Tuning a nanobody against a DUF7884 domain

The target is a DUF7884 domain-containing protein from candidate phyla bacteria, and the sequence used here may be just one domain of it.

Target sequence: MGISAQRAVPILRRLFGHLPSGVAFRLWDGAPVTLGAGAPACTVVLHRPETFSRLVRDPSPLNFAEAYVEGDIDIEGDLFAAMRLANSIEDLRVSFVDRVRILLALVRG

Starting nanobody: EVQLVESGGGLVQAGESLRLSCAASGSTSIILFTGWYRQPPGKQREGVAAINFRGSTSYAESVKGRFAISKANAKNTVYLQMNSLRPEDTAVYYCKVWIAPRWYWGQGTQVTVSS

Structure prediction before any mutation:
Amino acid sequence: MGISAQRAVPILRRLFGHLPSGVAFRLWDGAPVTLGAGAPACTVVLHRPETFSRLVRDPSPLNFAEAYVEGDIDIEGDLFAAMRLANSIEDLRVSFVDRVRILLALVRG
Amino acid sequence: EVQLVESGGGLVQAGESLRLSCAASGSTSIILFTGWYRQPPGKQREGVAAINFRGSTSYAESVKGRFAISKANAKNTVYLQMNSLRPEDTAVYYCKVWIAPRWYWGQGTQVTVSS
Repeated sequence: MGISAQRAVPILRRLFGHLPSGVAFRLWDGAPVTLGAGAPACTVVLHRPETFSRLVRDPSPLNFAEAYVEGDIDIEGDLFAAMRLANSIEDLRVSFVDRVRILLALVRG
Repeated sequence: EVQLVESGGGLVQAGESLRLSCAASGSTSIILFTGWYRQPPGKQREGVAAINFRGSTSYAESVKGRFAISKANAKNTVYLQMNSLRPEDTAVYYCKVWIAPRWYWGQGTQVTVSS
């Protein structure tokens, strides 16, 4: 079973909440989520919870690119911002505690 | 190895047009994003136009309505049509492509617009 959108919001906030530029998500229940310090230049649309789980477990530009090609993710808005976001996913770093917390949330979902 | 070749630059008069090309060779993988960037003399490099593999586009405000980005997937080539050129469009133009997981830059082509 896939993680609920409500449970995905805290994970997204921990991963992207400190970015100096803003980013928006639209989750599989339609809920909008705005993160980061600035006004969002693009919106990442996540159609299915399974796609979210795969990307959290392997936050690489290749995994993101495959999801985008397959149509599991859509990107709306400024393509330059989207290109920067794709590159930034590989550089994402989380503490050991946060990583464990994220994995437990995926198992519970 | 992936190689990018920009072409189509040159010297033109204000109001004229140029068409830049960016051809990618050495890869069979899909190009997911292509962006044209420019570096005017003495200024920082800036984004100009971008296109993704589905054909959606984005433009810098300063070029909207004058520049058009397009692609020919069969040729693995992206084009930038630059119309109604102005002296402030003078810059070295670079293409940048994302063939996951890597970004590649072209070597640049000079565009000079005289008044």

The site is mostly helical, with nonpolar and aromatic target residues such as Tyr68, Val69, Leu79, Phe80 and Met83 bordered by the polar Asp78, Asn87 and Glu90. Numbering runs sequentially along each chain and follows no antibody scheme. All structures and binding outcomes here are computed predictions, and none has been measured in an experiment. Every mutation is in the nanobody, and each design is built from and compared with the best design so far.

The first design has lysine in place of Ser58, in CDR2, and scores far below the starting nanobody. Serine lies against the target's Leu79 and hydrogen bonds to its backbone. With lysine the nanobody cannot be placed reliably, which suggests that a long side chain does not fit this close approach.

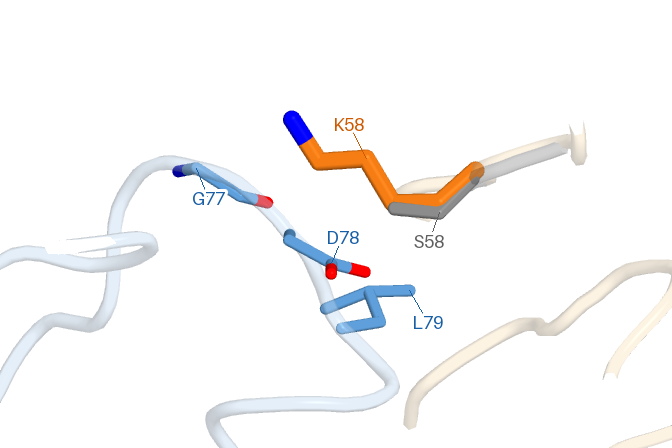
Lysine in place of Ser58, overlaid on the earlier pose near target Gly77, Asp78 and Leu79, with the old side chain gray, the new one orange and the target blue. Only one of the repeated predictions is pictured each time, with dashes for its possible hydrogen bonds; a bond that most other predictions lack is treated as absent in the text.

Isoleucine in place of Pro101, in CDR3, leaves predicted binding about the same. Proline only grazes the target's Pro61, Leu62 and Glu90. Isoleucine packs against Leu62, but this nonpolar contact brings no evident gain, and proline stays.

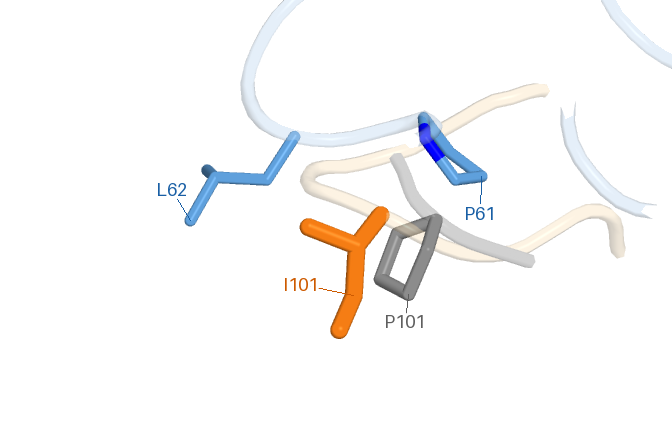
Isoleucine in place of Pro101, with target Pro61 and Leu62.

With threonine in place of Trp103, also in CDR3, the design scores level with the best so far and is not kept. Tryptophan rests on the target's Met83 and Asn87 and hydrogen bonds to the latter, whereas threonine just brushes Asn87 and Glu90. The large ring apparently contributes less than its contacts suggest.

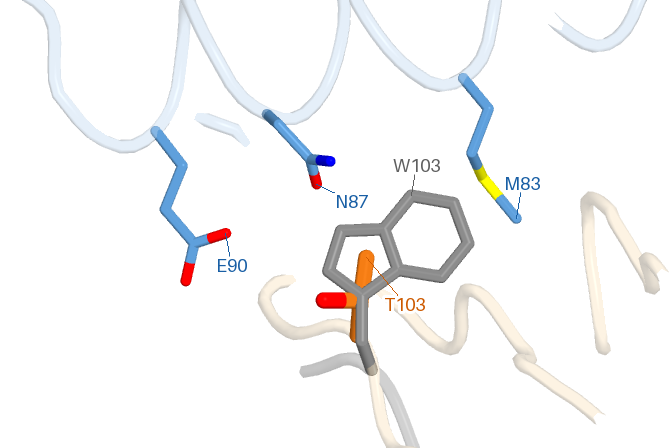
Threonine in place of Trp103, with target Met83, Asn87 and Glu90.

Histidine in place of Trp98 and glycine in place of Pro101 are together predicted to stabilize the complex. Tryptophan covers the target's Pro61, Phe64, Ala65 and Ala86, while histidine only skims Ala65, and glycine remains as peripheral as proline. Elsewhere, the nanobody's Leu32 gains packing on target Tyr68, and its Ser58 on target Phe80. A slimmer, more flexible CDR3 may let the rest settle better, though neither mutation can be credited alone. Both are carried forward.

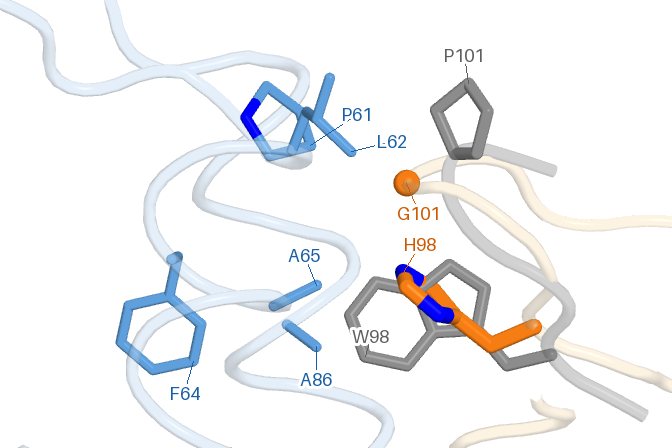
Histidine in place of Trp98 and glycine in place of Pro101, with target Pro61, Leu62, Phe64, Ala65 and Ala86.

Phenylalanine in place of Leu32, in CDR1, is predicted to bind much more weakly. The ring keeps leucine's contact with the target's Ala65 but trades Tyr68 for Val69, and the nanobody's neighboring Phe33 loses target Ala82. The added bulk may push the loop out of position.

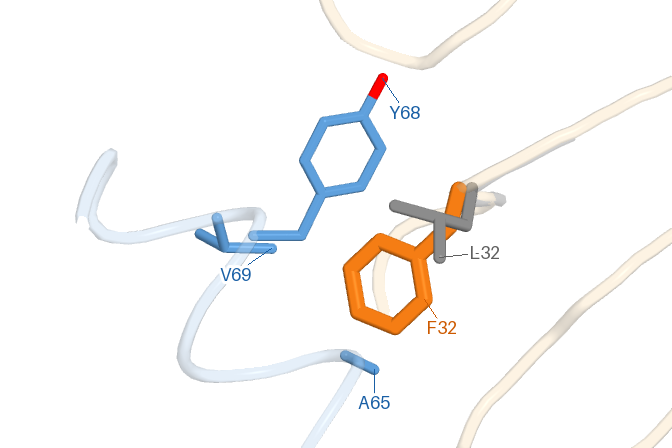
Phenylalanine in place of Leu32, with target Ala65, Tyr68 and Val69.

Aspartate in place of Ser58 makes no appreciable difference to predicted binding. It retains the packing and backbone hydrogen bond with the target's Leu79, although it gives up Phe80 and brings a negative charge close to Asp78. A short polar side chain seems acceptable even at that cost. Serine is retained.

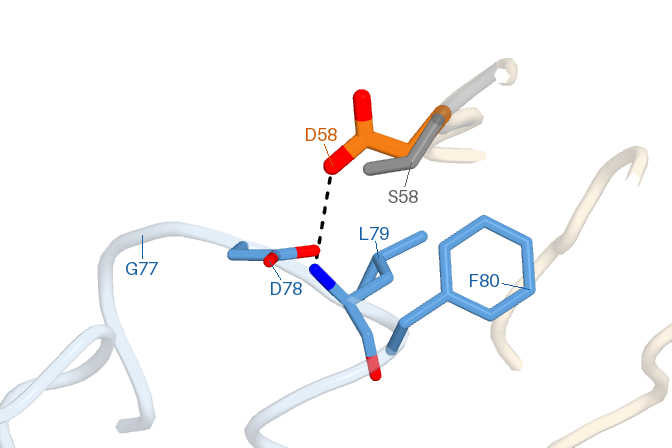
Aspartate in place of Ser58, with target Gly77, Asp78, Leu79 and Phe80.

A design with aspartate in place of Gly35 (CDR1) and serine in place of Thr57 (CDR2) scores far below the best so far. The original residues lightly touch the target's Met83 and Leu79, respectively, and the variant has no dependable binding geometry. Burying a charge beside methionine is a plausible cause, but the two effects cannot be separated.

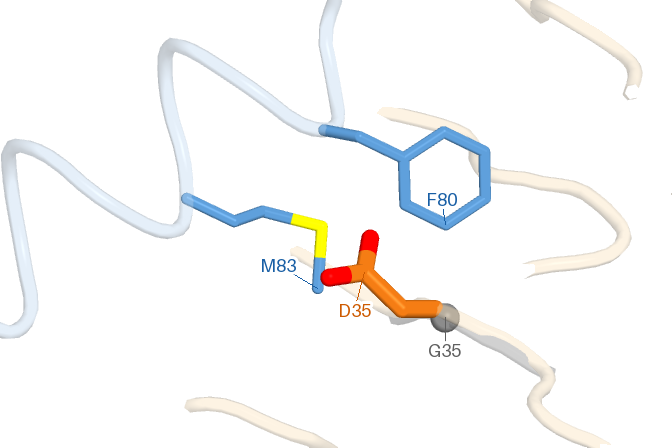
Aspartate in place of Gly35, overlaid on the earlier pose near target Phe80 and Met83.

Tyrosine in place of Phe33, combined with aspartate in place of Trp103, is predicted to destabilize the complex severely. Phe33 sits among the target's Tyr68, Ala82 and Met83, and Trp103 lies on Met83 and Asn87. The variant's position is too uncertain to read new contacts. A hydroxyl in a nonpolar pocket or an acid near target Glu90 could each be responsible.

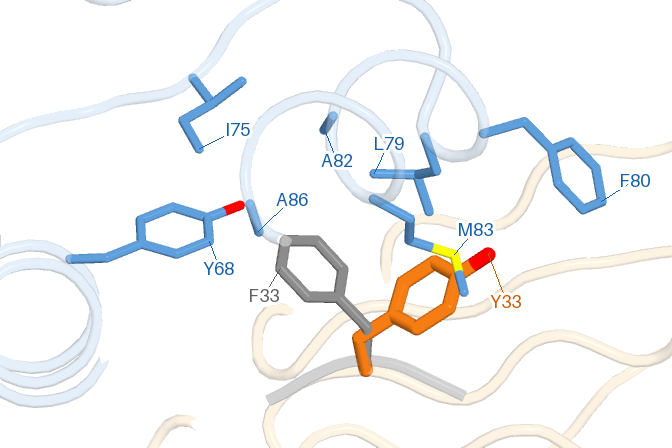
Tyrosine in place of Phe33, overlaid on the earlier pose near target Tyr68, Leu79, Ala82 and Met83.

Phenylalanine in place of Trp103 scores above the best design so far and is carried forward. The smaller ring keeps the target's Met83 and Asn87 and adds Ala86. The nanobody's Lys96 now packs on Met83 and hydrogen bonds to Asn87, while its Arg102 meets target Glu90. Phenylalanine probably fits this helix more closely and leaves room for its neighbors.

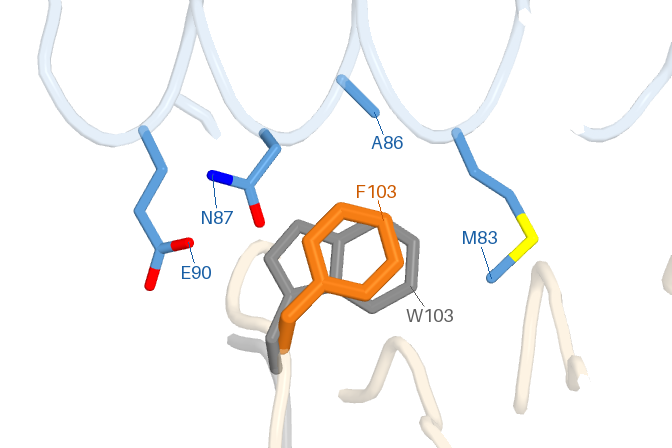
Phenylalanine in place of Trp103, with target Met83, Ala86, Asn87 and Glu90.

With arginine in place of Ser56 (CDR2) and tryptophan in place of Phe103, predicted binding is far weaker. Ser56 has only a glancing contact with the target's Leu79, Phe103 packs on Met83, Ala86 and Asn87, and the variant finds no convincing placement. Restoring tryptophan alone would recreate an earlier design that still docks, so the long, charged arginine probably accounts for the further loss.

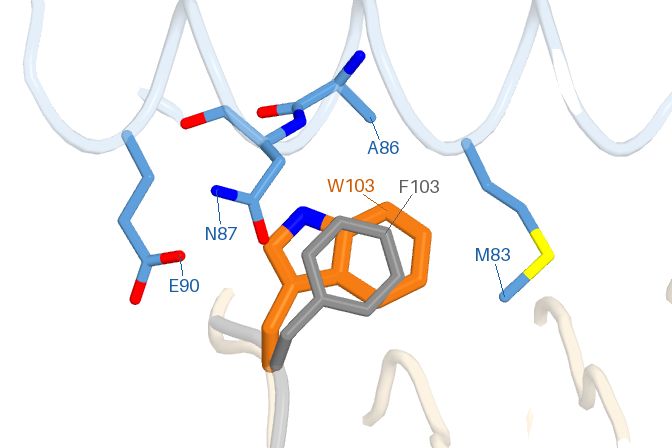
Tryptophan in place of Phe103, overlaid on the earlier pose near target Met83, Ala86, Asn87 and Glu90.

Proline in place of Thr34 (CDR1), together with tryptophan in place of Arg54 (CDR2), is predicted to destabilize the complex greatly. Thr34 is at the fringe of the target's Met83, while Arg54 forms a salt bridge with Asp74 and a hydrogen bond to the backbone of Tyr68. No trustworthy complex emerges. Tryptophan cannot supply the salt bridge and proline may distort the backbone, so either could be at fault.

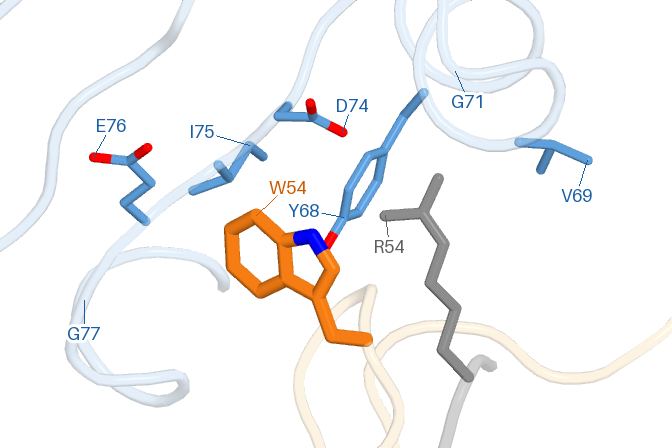
Tryptophan in place of Arg54, overlaid on the earlier pose near target Tyr68, Val69 and Asp74.

Glycine in place of Ser58 scores well below the best design so far, by a large margin. Serine at this stage hydrogen bonds to the target's Asp78 and the Leu79 backbone, and packs on Leu79 and Phe80. Glycine makes only faint contact with them, and the nanobody's Lys96 loses its packing on target Met83. Smallness alone is evidently not enough here.

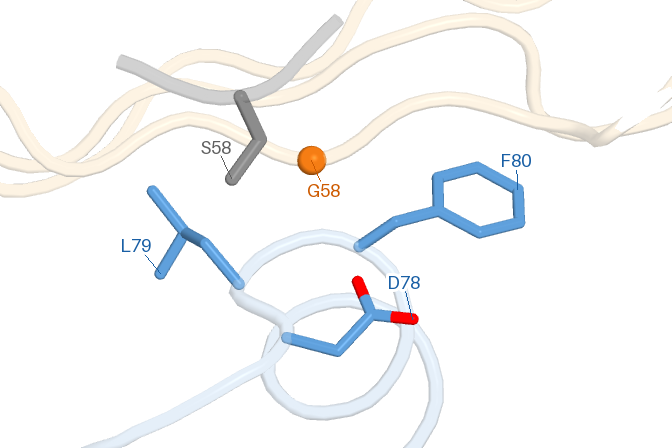
Glycine in place of Ser58, with target Asp78, Leu79 and Phe80.

The design with valine in place of Leu32 is predicted to bind more tightly and becomes the best so far. Leucine here contacts the target's Ala65 and Val69, whereas valine contacts Tyr68 and Val69. Framework Tyr37 gains target Met83, and the Phe103 backbone hydrogen bonds to target Glu90, although the Ser58 bond to Asp78 and the Arg102 contact with Glu90 are lost. Given the result with phenylalanine, a compact side chain appears to seat CDR1 better.

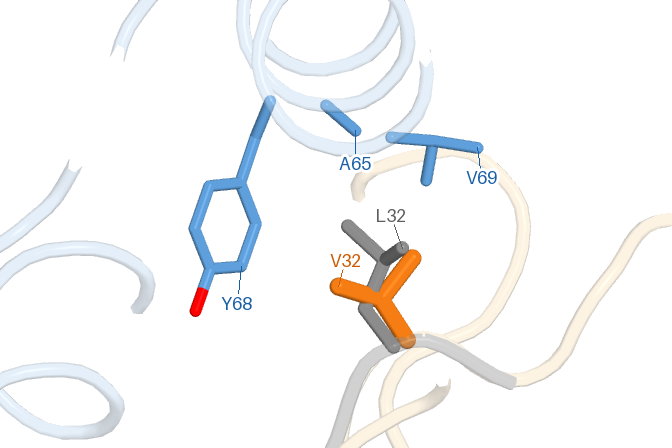
Valine in place of Leu32, with target Ala65, Tyr68 and Val69.

Tyrosine in place of Ser58 is predicted to weaken binding sharply. Serine fits against the target's Leu79 and Phe80 and bonds to the Leu79 backbone, but tyrosine leaves the docking unresolved. As with lysine, the likely problem is too little room.

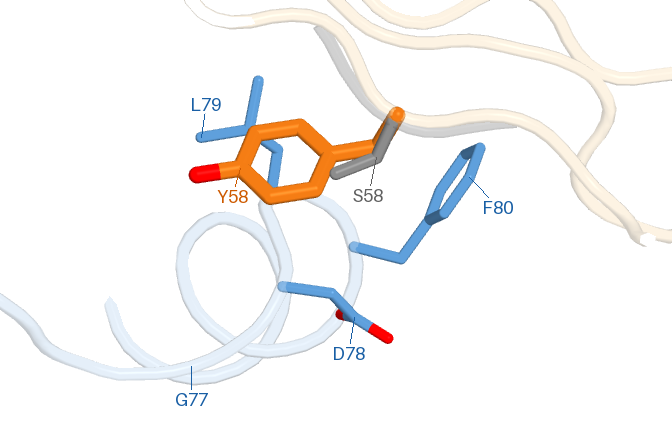
Tyrosine in place of Ser58, overlaid on the earlier pose near target Asp78, Leu79 and Phe80.

With valine in place of Phe103, the design scores below the best so far. Valine packs on the target's Glu90 but loses the backbone hydrogen bond to it, along with the packing on Met83, Ala86 and Asn87. New contacts from nanobody His98 to Met83 and from Ser58 to Asp78 do not compensate. Valine seems too short to cover the patch that phenylalanine fills.

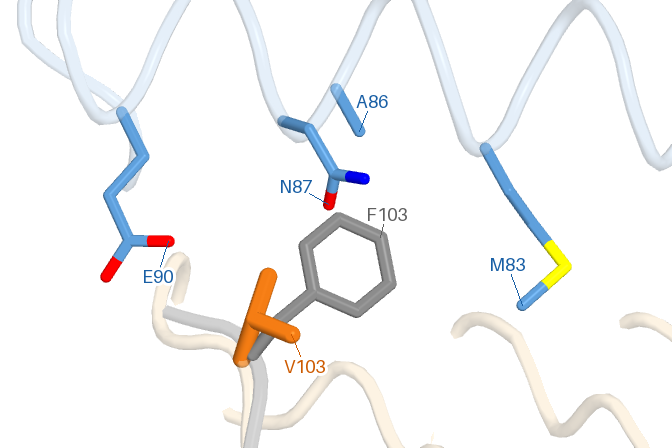
Valine in place of Phe103, with target Met83, Ala86, Asn87 and Glu90.

Leucine in place of Val32 and valine in place of Phe33 are jointly predicted to destabilize the complex. Leucine trades the target's Tyr68 for Ala65, and Val33 keeps Met83 but loses Tyr68 and Ala82. Hydrogen bonds gained by nanobody Arg54 and Ser58 do not offset this. Leucine is already known to score below valine at position 32, so the cost of removing the ring at 33 remains uncertain.

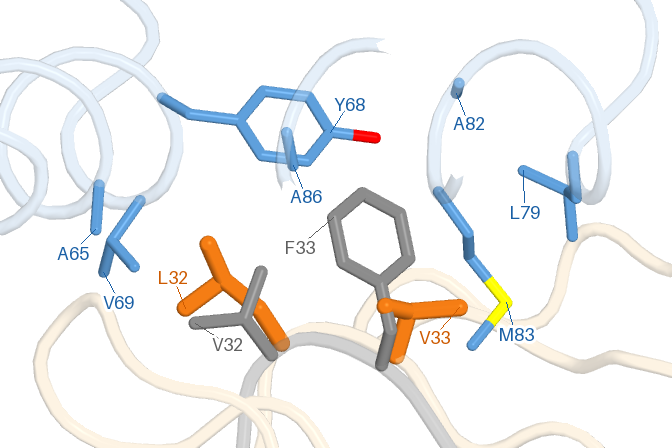
Leucine in place of Val32 and valine in place of Phe33, with target Ala65, Tyr68, Val69, Ala82 and Met83.

Alanine in place of Tyr59, in CDR2, leaves predicted stability essentially unchanged and is not adopted. Tyrosine only brushes the target's Phe80, and alanine makes no consistent contact, so this position seems to lie outside the working interface.

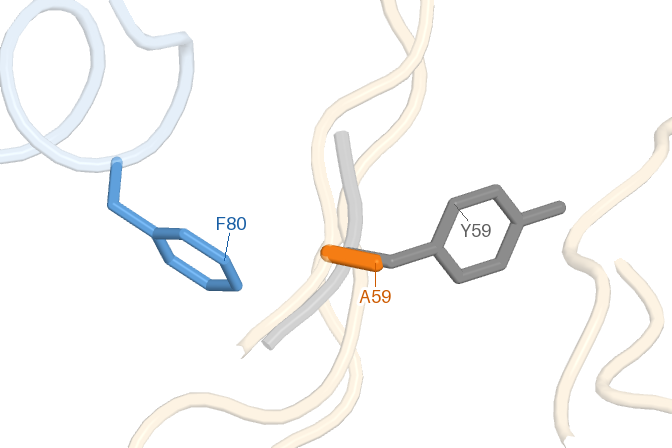
Alanine in place of Tyr59, with target Phe80.

The best design overall carries Val32, His98, Gly101 and Phe103. It scores far above the starting nanobody, and its interface is predicted with confidence.

Final nanobody: EVQLVESGGGLVQAGESLRLSCAASGSTSIIVFTGWYRQPPGKQREGVAAINFRGSTSYAESVKGRFAISKANAKNTVYLQMNSLRPEDTAVYYCKVHIAGRFYWGQGTQVTVSS

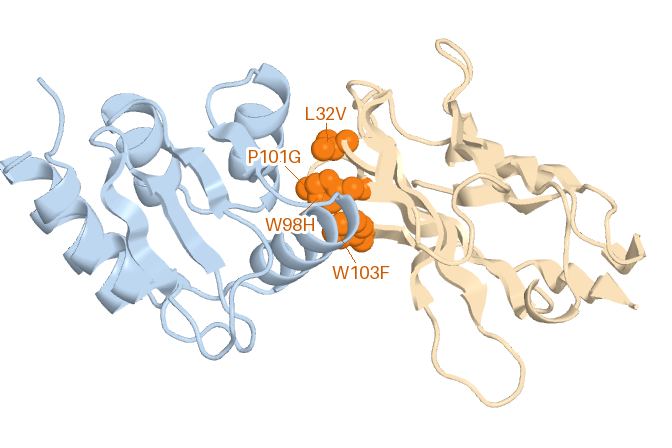
The final complex, with the target pale blue, the nanobody pale orange and the side chains that differ from the start as orange spheres.

Against this target, the predictions favor closely fitted nonpolar packing with a few well-placed hydrogen bonds. The nanobody's Ile30, Val32 and Phe53 cover target Val69, the latter two also meeting Tyr68, and position 32 does best with a compact aliphatic side chain. Phe33 occupies the pocket formed by target Tyr68, Ala82 and Met83. The nanobody's Tyr37 and Ala50 lie against target Phe80, and Asn52 hydrogen bonds to target Tyr68. Position 58 needs a short polar residue that can bond to the target's Leu79 backbone. At 103, phenylalanine is the favored match for target Met83, Ala86 and Asn87, supported by the nanobody's Lys96.

The predictions disfavor an aromatic ring at 32, glycine or a large side chain at 58, and probably arginine at 56. Charges at 35 and 103, proline at 34 and replacements of Phe33 or Arg54 call for caution, although they appear only in paired mutations. Extra bulk is not reliably rewarded, since every mutation retained makes a side chain smaller.